The target is a DHH family phosphoesterase from Streptococcus.

Target sequence: DVALAESYAIVSAQGKIDIVKAWAIFVEQADGSYRVRMRSKEKVINGIAKRHDGGGHPLASGANSASLEENQTIYQELIAVCQGNENF

Starting binder sequence: PRFIFMILVMVFGDSLVVFFTFGKLEFPEDFFDEVKKDEKLKKKALKEANEIFDEFVEEVKEESKDPKDIKKAKKKAKKLKKLFKKALNQ

This is the structural model for those sequences.
Amino acid sequence: DVALAESYAIVSAQGKIDIVKAWAIFVEQADGSYRVRMRSKEKVINGIAKRHDGGGHPLASGANSASLEENQTIYQELIAVCQGNENF
Amino acid sequence: PRFIFMILVMVFGDSLVVFFTFGKLEFPEDFFDEVKKDEKLKKKALKEANEIFDEFVEEVKEESKDPKDIKKAKKKAKKLKKLFKKALNQ
Repeated sequence: DVALAESYAIVSAQGKIDIVKAWAIFVEQADGSYRVRMRSKEKVINGIAKRHDGGGHPLASGANSASLEENQTIYQELIAVCQGNENF
Repeated sequence: PRFIFMILVMVFGDSLVVFFTFGKLEFPEDFFDEVKKDEKLKKKALKEANEIFDEFVEEVKEESKDPKDIKKAKKKAKKLKKLFKKALNQ
């Protein structure tokens, strides 16, 4: 019975393997700024959004970026959070 | 001419990063080695990536009423789907 329960849990975990952990989409606005949408499967990311003129749900947040340089900062922070190297 | 830039960053596993910009696909050399060898993981990676590319189109629809912007976004999404599939199968 314990073996059956453990087998079920193992199969269930394997069937829920997530390949993409997080993503961000940057859409250029007419004024040259960017609307940013971020999603995460597990790591909390809305601290990134708050630092970049935004906010939202811990796993689904929006931000505003003024430049390509700020876009780089945002996605580097997203990578760092996913690697466990970021305090938000 | 007005141009909608898209930067898509996908973090795979604990340390793998994929950058998509201007339709160019940049991967580390052995990025998909484990995924490429497993048809189940390959199909799952493709499904997840395609959903994200479709979400990009939806974000553009929320930001623009111009049919040309939406058409460009759909064209970019279709190209990204092709590039990602090609990368998984090389």

All structures and changes in binding described here are computed predictions, not measurements.

Trial 1 changes R to M at position 2, S to T at 15, E to F at 48 and E to Q at 63. Binder R2 grazes the target, S15 has no lasting contact, E48 hydrogen-bonds to the backbone of target I19 and V20, and E63 forms a salt bridge with target R35. Carrying these edits, the binder is predicted to attach less firmly. No reliable pose emerges, perhaps because both glutamates' polar contacts are forfeited.

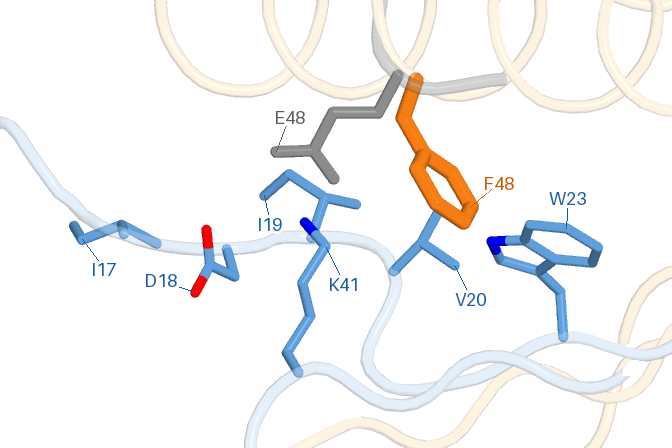
E to F at position 48 on the earlier pose, near target I19 and V20, with the old side chain gray, the new one orange and target residues blue. Only one of the repeated predictions is pictured each time, with dashes for its possible hydrogen bonds; a bond that most other predictions lack is treated as absent in the text.

Trial 2 changes R to S at position 2, which brushes target E28 and A30, and V to P at 17, which has no steady partner. Bearing these substitutions, the binder is expected to bind with about unchanged strength. The pose shifts, and binder K44 and A45 lose contacts with target I17 and I19, respectively, at little apparent cost. The parent sequence stays.

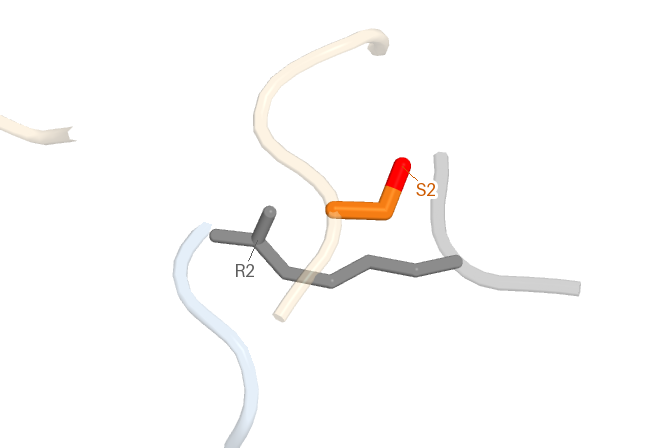
R to S at position 2, with the old binder laid onto the new pose.

Trial 3 changes F to V at position 5, which rests against target Y34 and L68, and E to D at 55, which pairs with target R39. Once these edits are introduced, the design becomes a weaker predicted binder. It has no dependable pose; both shorter side chains may fall short of their partners.

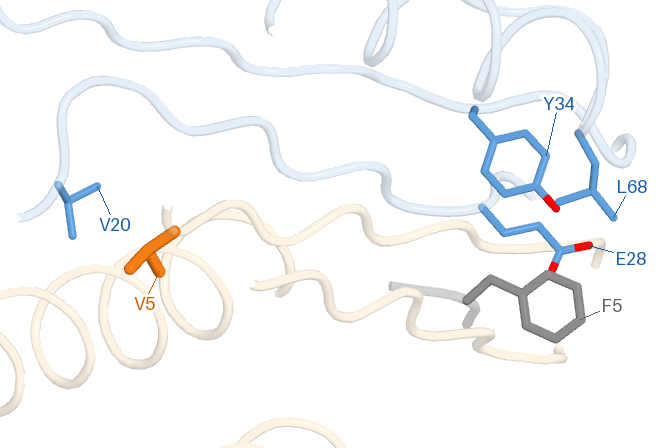
F to V at position 5 on the earlier pose, near target Y34 and L68.

Trial 4 changes R to S at position 2, I to K at 7 and S to N at 15. Of the old residues, only I7 makes substantial contact, against target F26 and Y75. When these edits are applied, modelled binding weakens. Without a trustworthy pose, the cause is unclear.

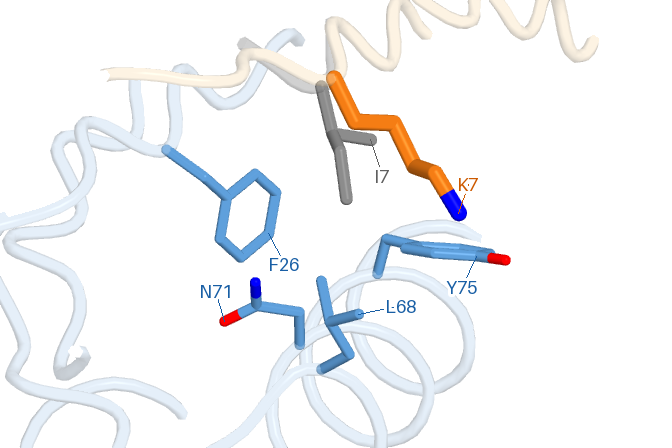
I to K at position 7 on the earlier pose, near target F26 and Y75.

Trial 5 changes F to W at position 3, K to Q at 44 and E to K at 48. Binder F3 skims target E28, while K44 and E48 hydrogen-bond to the backbone of the target's I17–V20 loop. After these edits, the binder is predicted to hold on far more loosely than the parent sequence. No pose is convincing. Lysine would relieve the like-charge pairing of E48 with target D18, but cannot accept backbone hydrogen bonds, which may matter more.

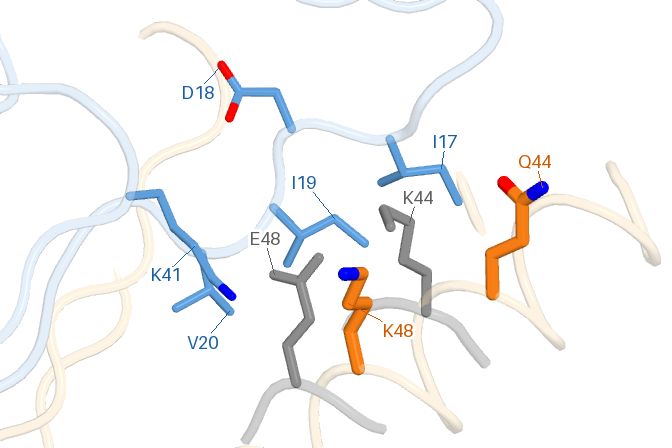
E to K at position 48 and K to Q at 44, beside target I17 through V20.

Trial 6 changes L to A at position 8, V to W at 17, E to V at 48 and E to Q at 59. Binder L8 lightly contacts target W23 and A24, V17 is unengaged, E48 holds the loop, and E59 pairs with target R37. The resulting complex is predicted to be much less tight. Its pose is uncertain, and lost hydrogen bonding and charge pairing are plausible causes.

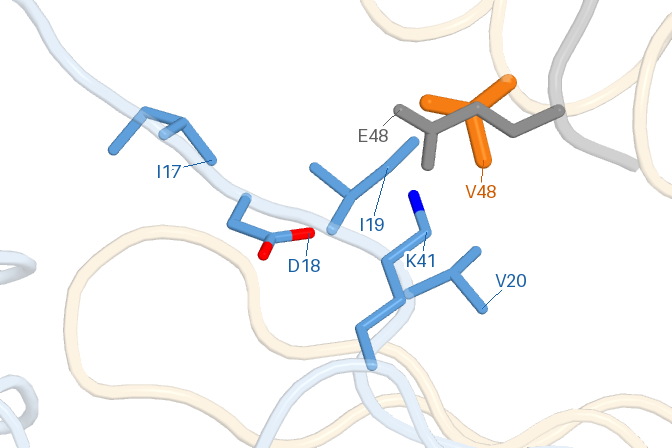
E to V at position 48, beside target I17 through V20.

Trial 7 changes F to I at position 12, A to Y at 45 and E to D at 55. Binder F12 covers target I19 and V20, A45 meets I19, and E55 reaches R39. Carrying these edits, the binder should attach less firmly. No clear pose results; tyrosine may crowd the loop, or the smaller replacements may loosen their contacts.

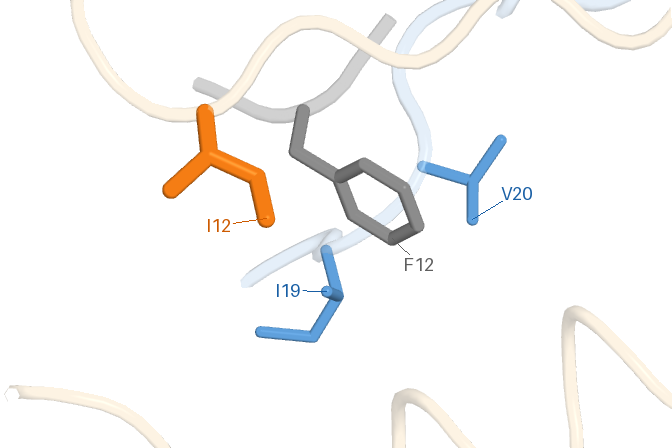
F to I at position 12 on the earlier pose, near target I19 and V20.

Trial 8 changes G to D at position 13, S to T at 15, E to W at 48 and E to D at 59. Binder G13 grazes target I19 and K21, S15 is free, and the glutamates engage the loop and R37. Bearing these substitutions, the binder is predicted to bind far less strongly. Its pose is unreliable. Every replacement of E48 so far accompanies a loss, though never as a lone edit, and the starting design remains the parent sequence.

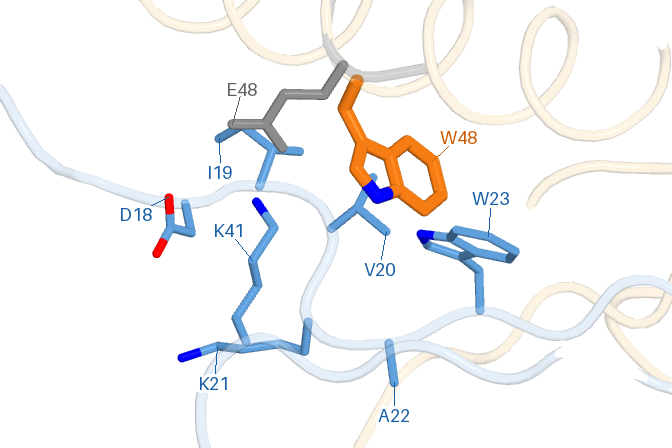
E to W at position 48 on the earlier pose, beside target D18 through W23.

Trial 9 changes M to A at position 6, I to K at 7, L to I at 8 and S to N at 15. Binder I7 lies against target F26 and Y75, M6 and L8 only skim the target's strand, and S15 has no partner. Once these edits are introduced, the design becomes a tighter predicted binder and the new parent sequence. In a shifted pose, K7 keeps both aromatic contacts and adds a backbone hydrogen bond with F26, while I8 meets target I25. Binder K44 and A45 lose loop contacts. The edits at 7 and 15 also appeared in trial 4, so their value seems to depend on context, possibly better strand pairing with A6 and I8.

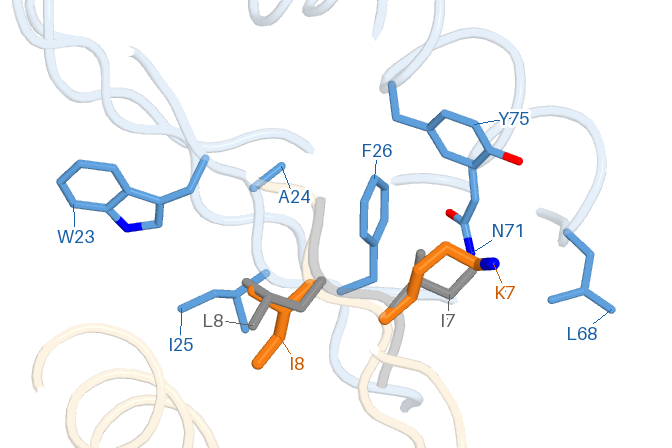
I to K at position 7 and L to I at 8, near target I25, F26 and Y75.

Trial 10 changes F to L at position 5, K to R at 7 and V to A at 11. Binder F5 contacts target Y34, K7 pairs with F26, and V11 bonds to the K21 and A22 backbone while touching I79 and C82. When these edits are applied, binding is expected to weaken, so they are dropped. Backbone bonds to F26 and A22 disappear, as does packing against Y34, I25, I79 and C82, suggesting a less well seated strand.

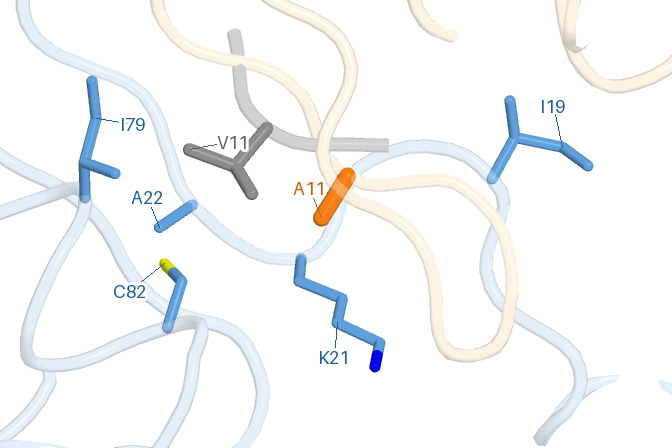
V to A at position 11, near target K21, A22, I79 and C82.

Trial 11 changes only G to P at position 13, whose backbone hydrogen-bonds to target I19. After this edit, the binder is predicted to hold on more tightly, and it becomes the parent sequence. Proline trades that bond for packing against I19, and binder F5 gains a backbone bond to target E28. The ring may also stiffen the end of the strand.

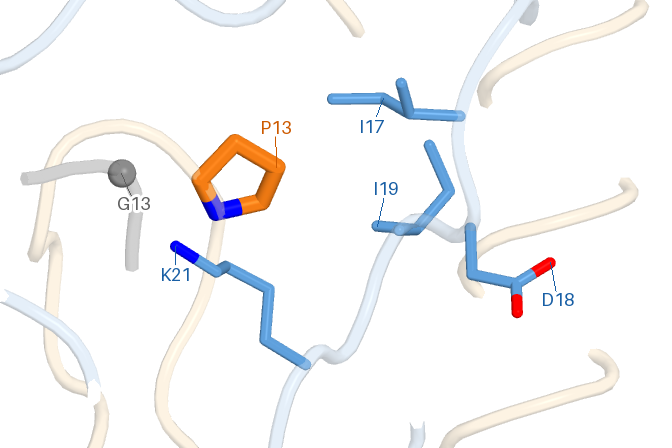
G to P at position 13, near target I19 and K21.

Trial 12 changes R to S at position 2, V to P at 17 and K to L at 76. Binder R2 brushes target Q29 and A30, V17 now contacts target I79, and K76 has no steady partner. The variant's complex is computed to be tighter, and the edits are kept. P17 retains I79, binder N15 gains a hydrogen bond to target K21 and contact with C82, and binder E34 meets target Y8. The edits at 2 and 17 made little difference in trial 2, so the remodelled strand or L76 may account for the gain.

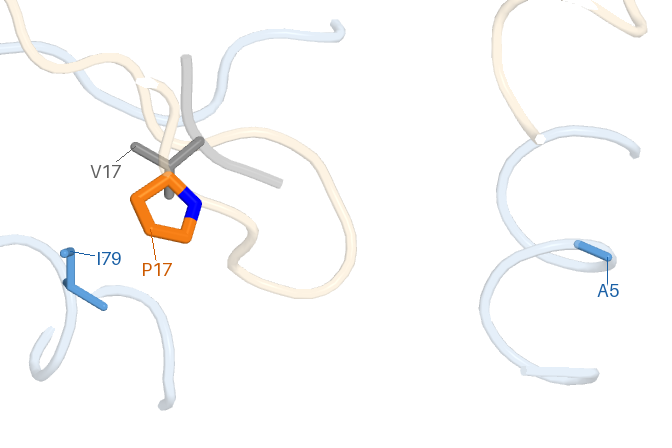
V to P at position 17, near target A5 and I79.

Trial 13 changes D to E at position 30, which has no lasting contact, and E to K at 34, which touches target L4 and Y8. Carrying these edits, the binder is predicted to attach more firmly, and both go forward. Neither new residue engages the target, and some contacts with target L4, Y8 and V20 vanish. However, binder K44 gains a salt bridge with target D18, and E48 adds contact with I17 and a bond to the D18 backbone, suggesting an indirect benefit at the loop.

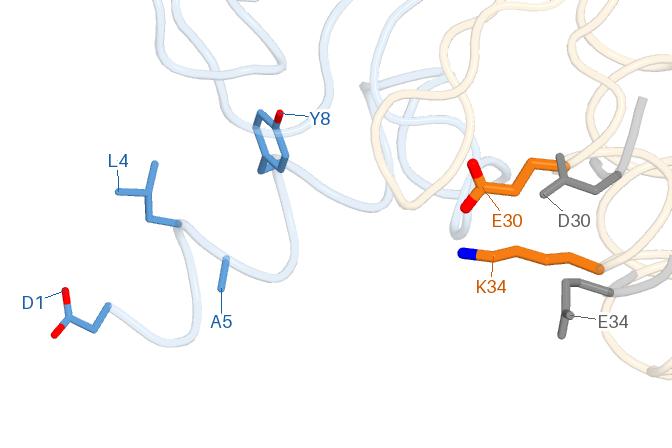
E to K at position 34 and D to E at 30, with target L4 and Y8.

Trial 14 changes P to S at position 1 and F to I at 27, neither in steady contact with the target. Bearing these substitutions, the binder is expected to bind more strongly, and it becomes the parent sequence. The new residues are also unengaged and binder L41 leaves target I19, so the contacts do not explain the gain.

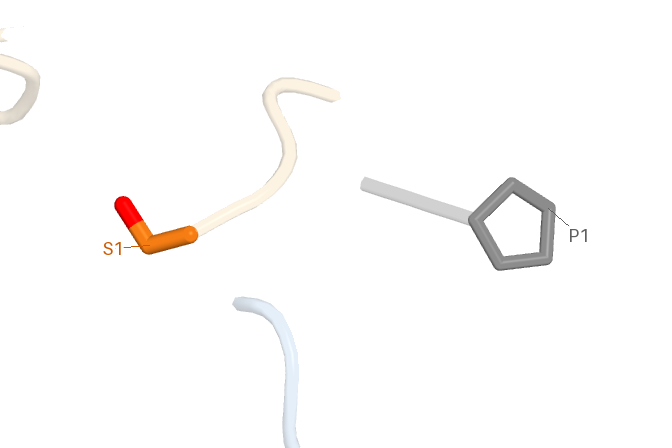
P to S at position 1, with the old binder laid onto the new pose.

Trial 15 changes I to H at position 4, which pairs its backbone with target E28, and F to V at 19, which contacts target Y75. Once these edits are introduced, the modelled binder is neither clearly tighter nor weaker, and they are not kept. H4 only grazes E28, but V19 retains Y75 and binder I52 gains target I25, perhaps compensating.

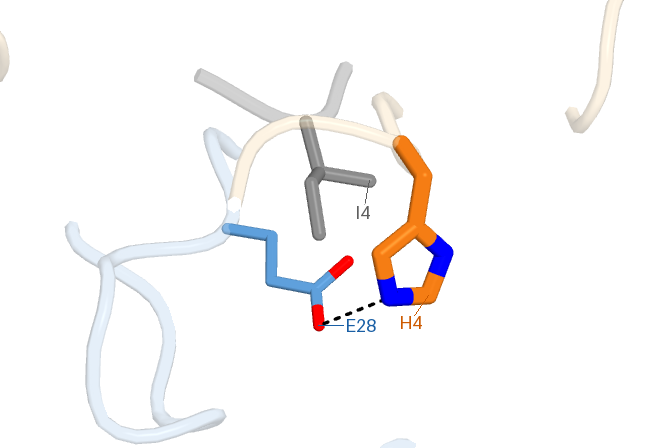
I to H at position 4, beside target E28.

Trial 16 changes A to I at position 6 and V to I at 11. Binder A6 bonds to the target F26 backbone and touches Y34, while V11 pairs with K21 and A22 and touches C82. When these edits are applied, predicted binding stays about the same, as does the parent sequence. I11 additionally reaches target L78 and I79, but I6 exchanges its contacts for V27, and the E28 backbone pairing moves from binder I4 to F5. Gains and losses may cancel.

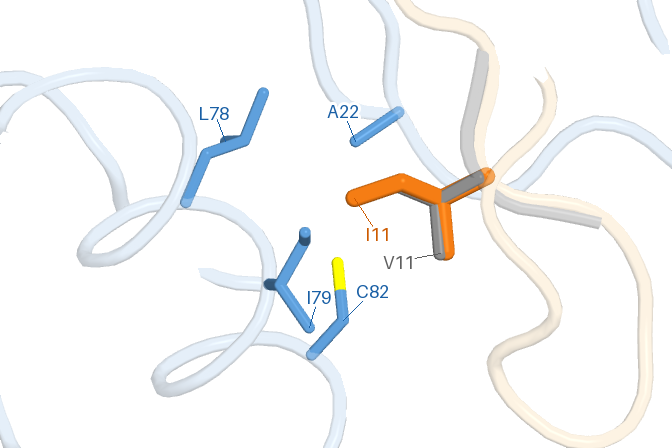
V to I at position 11, near target A22, L78, I79 and C82.

The best design is that of trial 14, predicted to bind far better than the start, with a confidently modelled interface.

Final binder sequence: SSFIFAKIVMVFPDNLPVFFTFGKLEIPEEFFDKVKKDEKLKKKALKEANEIFDEFVEEVKEESKDPKDIKKAKKLAKKLKKLFKKALNQ

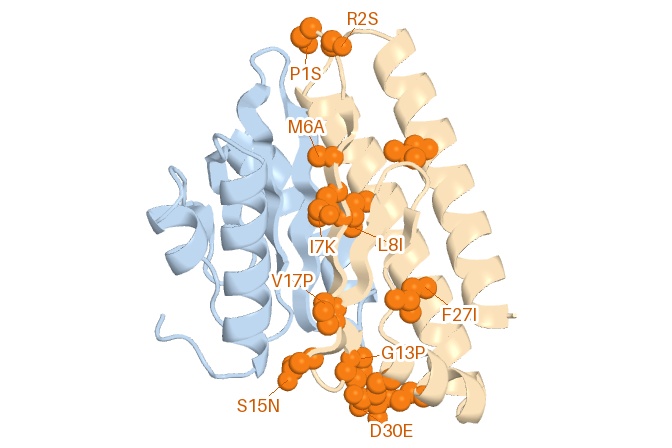
The final complex, with the target pale blue, the binder pale orange and side chains that differ from the start as orange spheres.

The predictions favor a binder strand that pairs with the target backbone from K21 to E28, through binder positions 4, 6, 7, 9 and 11. Its side chains are mostly nonpolar: isoleucine at 8 against target I25, valine at 9 against Y75, and valine or isoleucine at 11 against C82. Lysine can serve at 7, probably laying its aliphatic stem against F26 and Y75. Binder F12 and P13 cover target I19, and the proline is the only gain isolated by a single edit. Binder N15, P17 and F19 extend the interface to target C82, I79 and Y75.

On the binder's second helix, the models favor lysine at 44 for target D18, glutamate at 48 for the loop backbone, and hydrophobic residues at 52 and 56 for V20, W23, I25 and V27. Glutamates at 51, 55, 62 and 63 pair with target K16, R39, R37 and R35, with E59 also against R37. The predictions argue against replacing E48, shortening or neutralizing the glutamates facing those arginines, and shrinking positions 5, 11 or 12, although each warning rests on edits made in combination.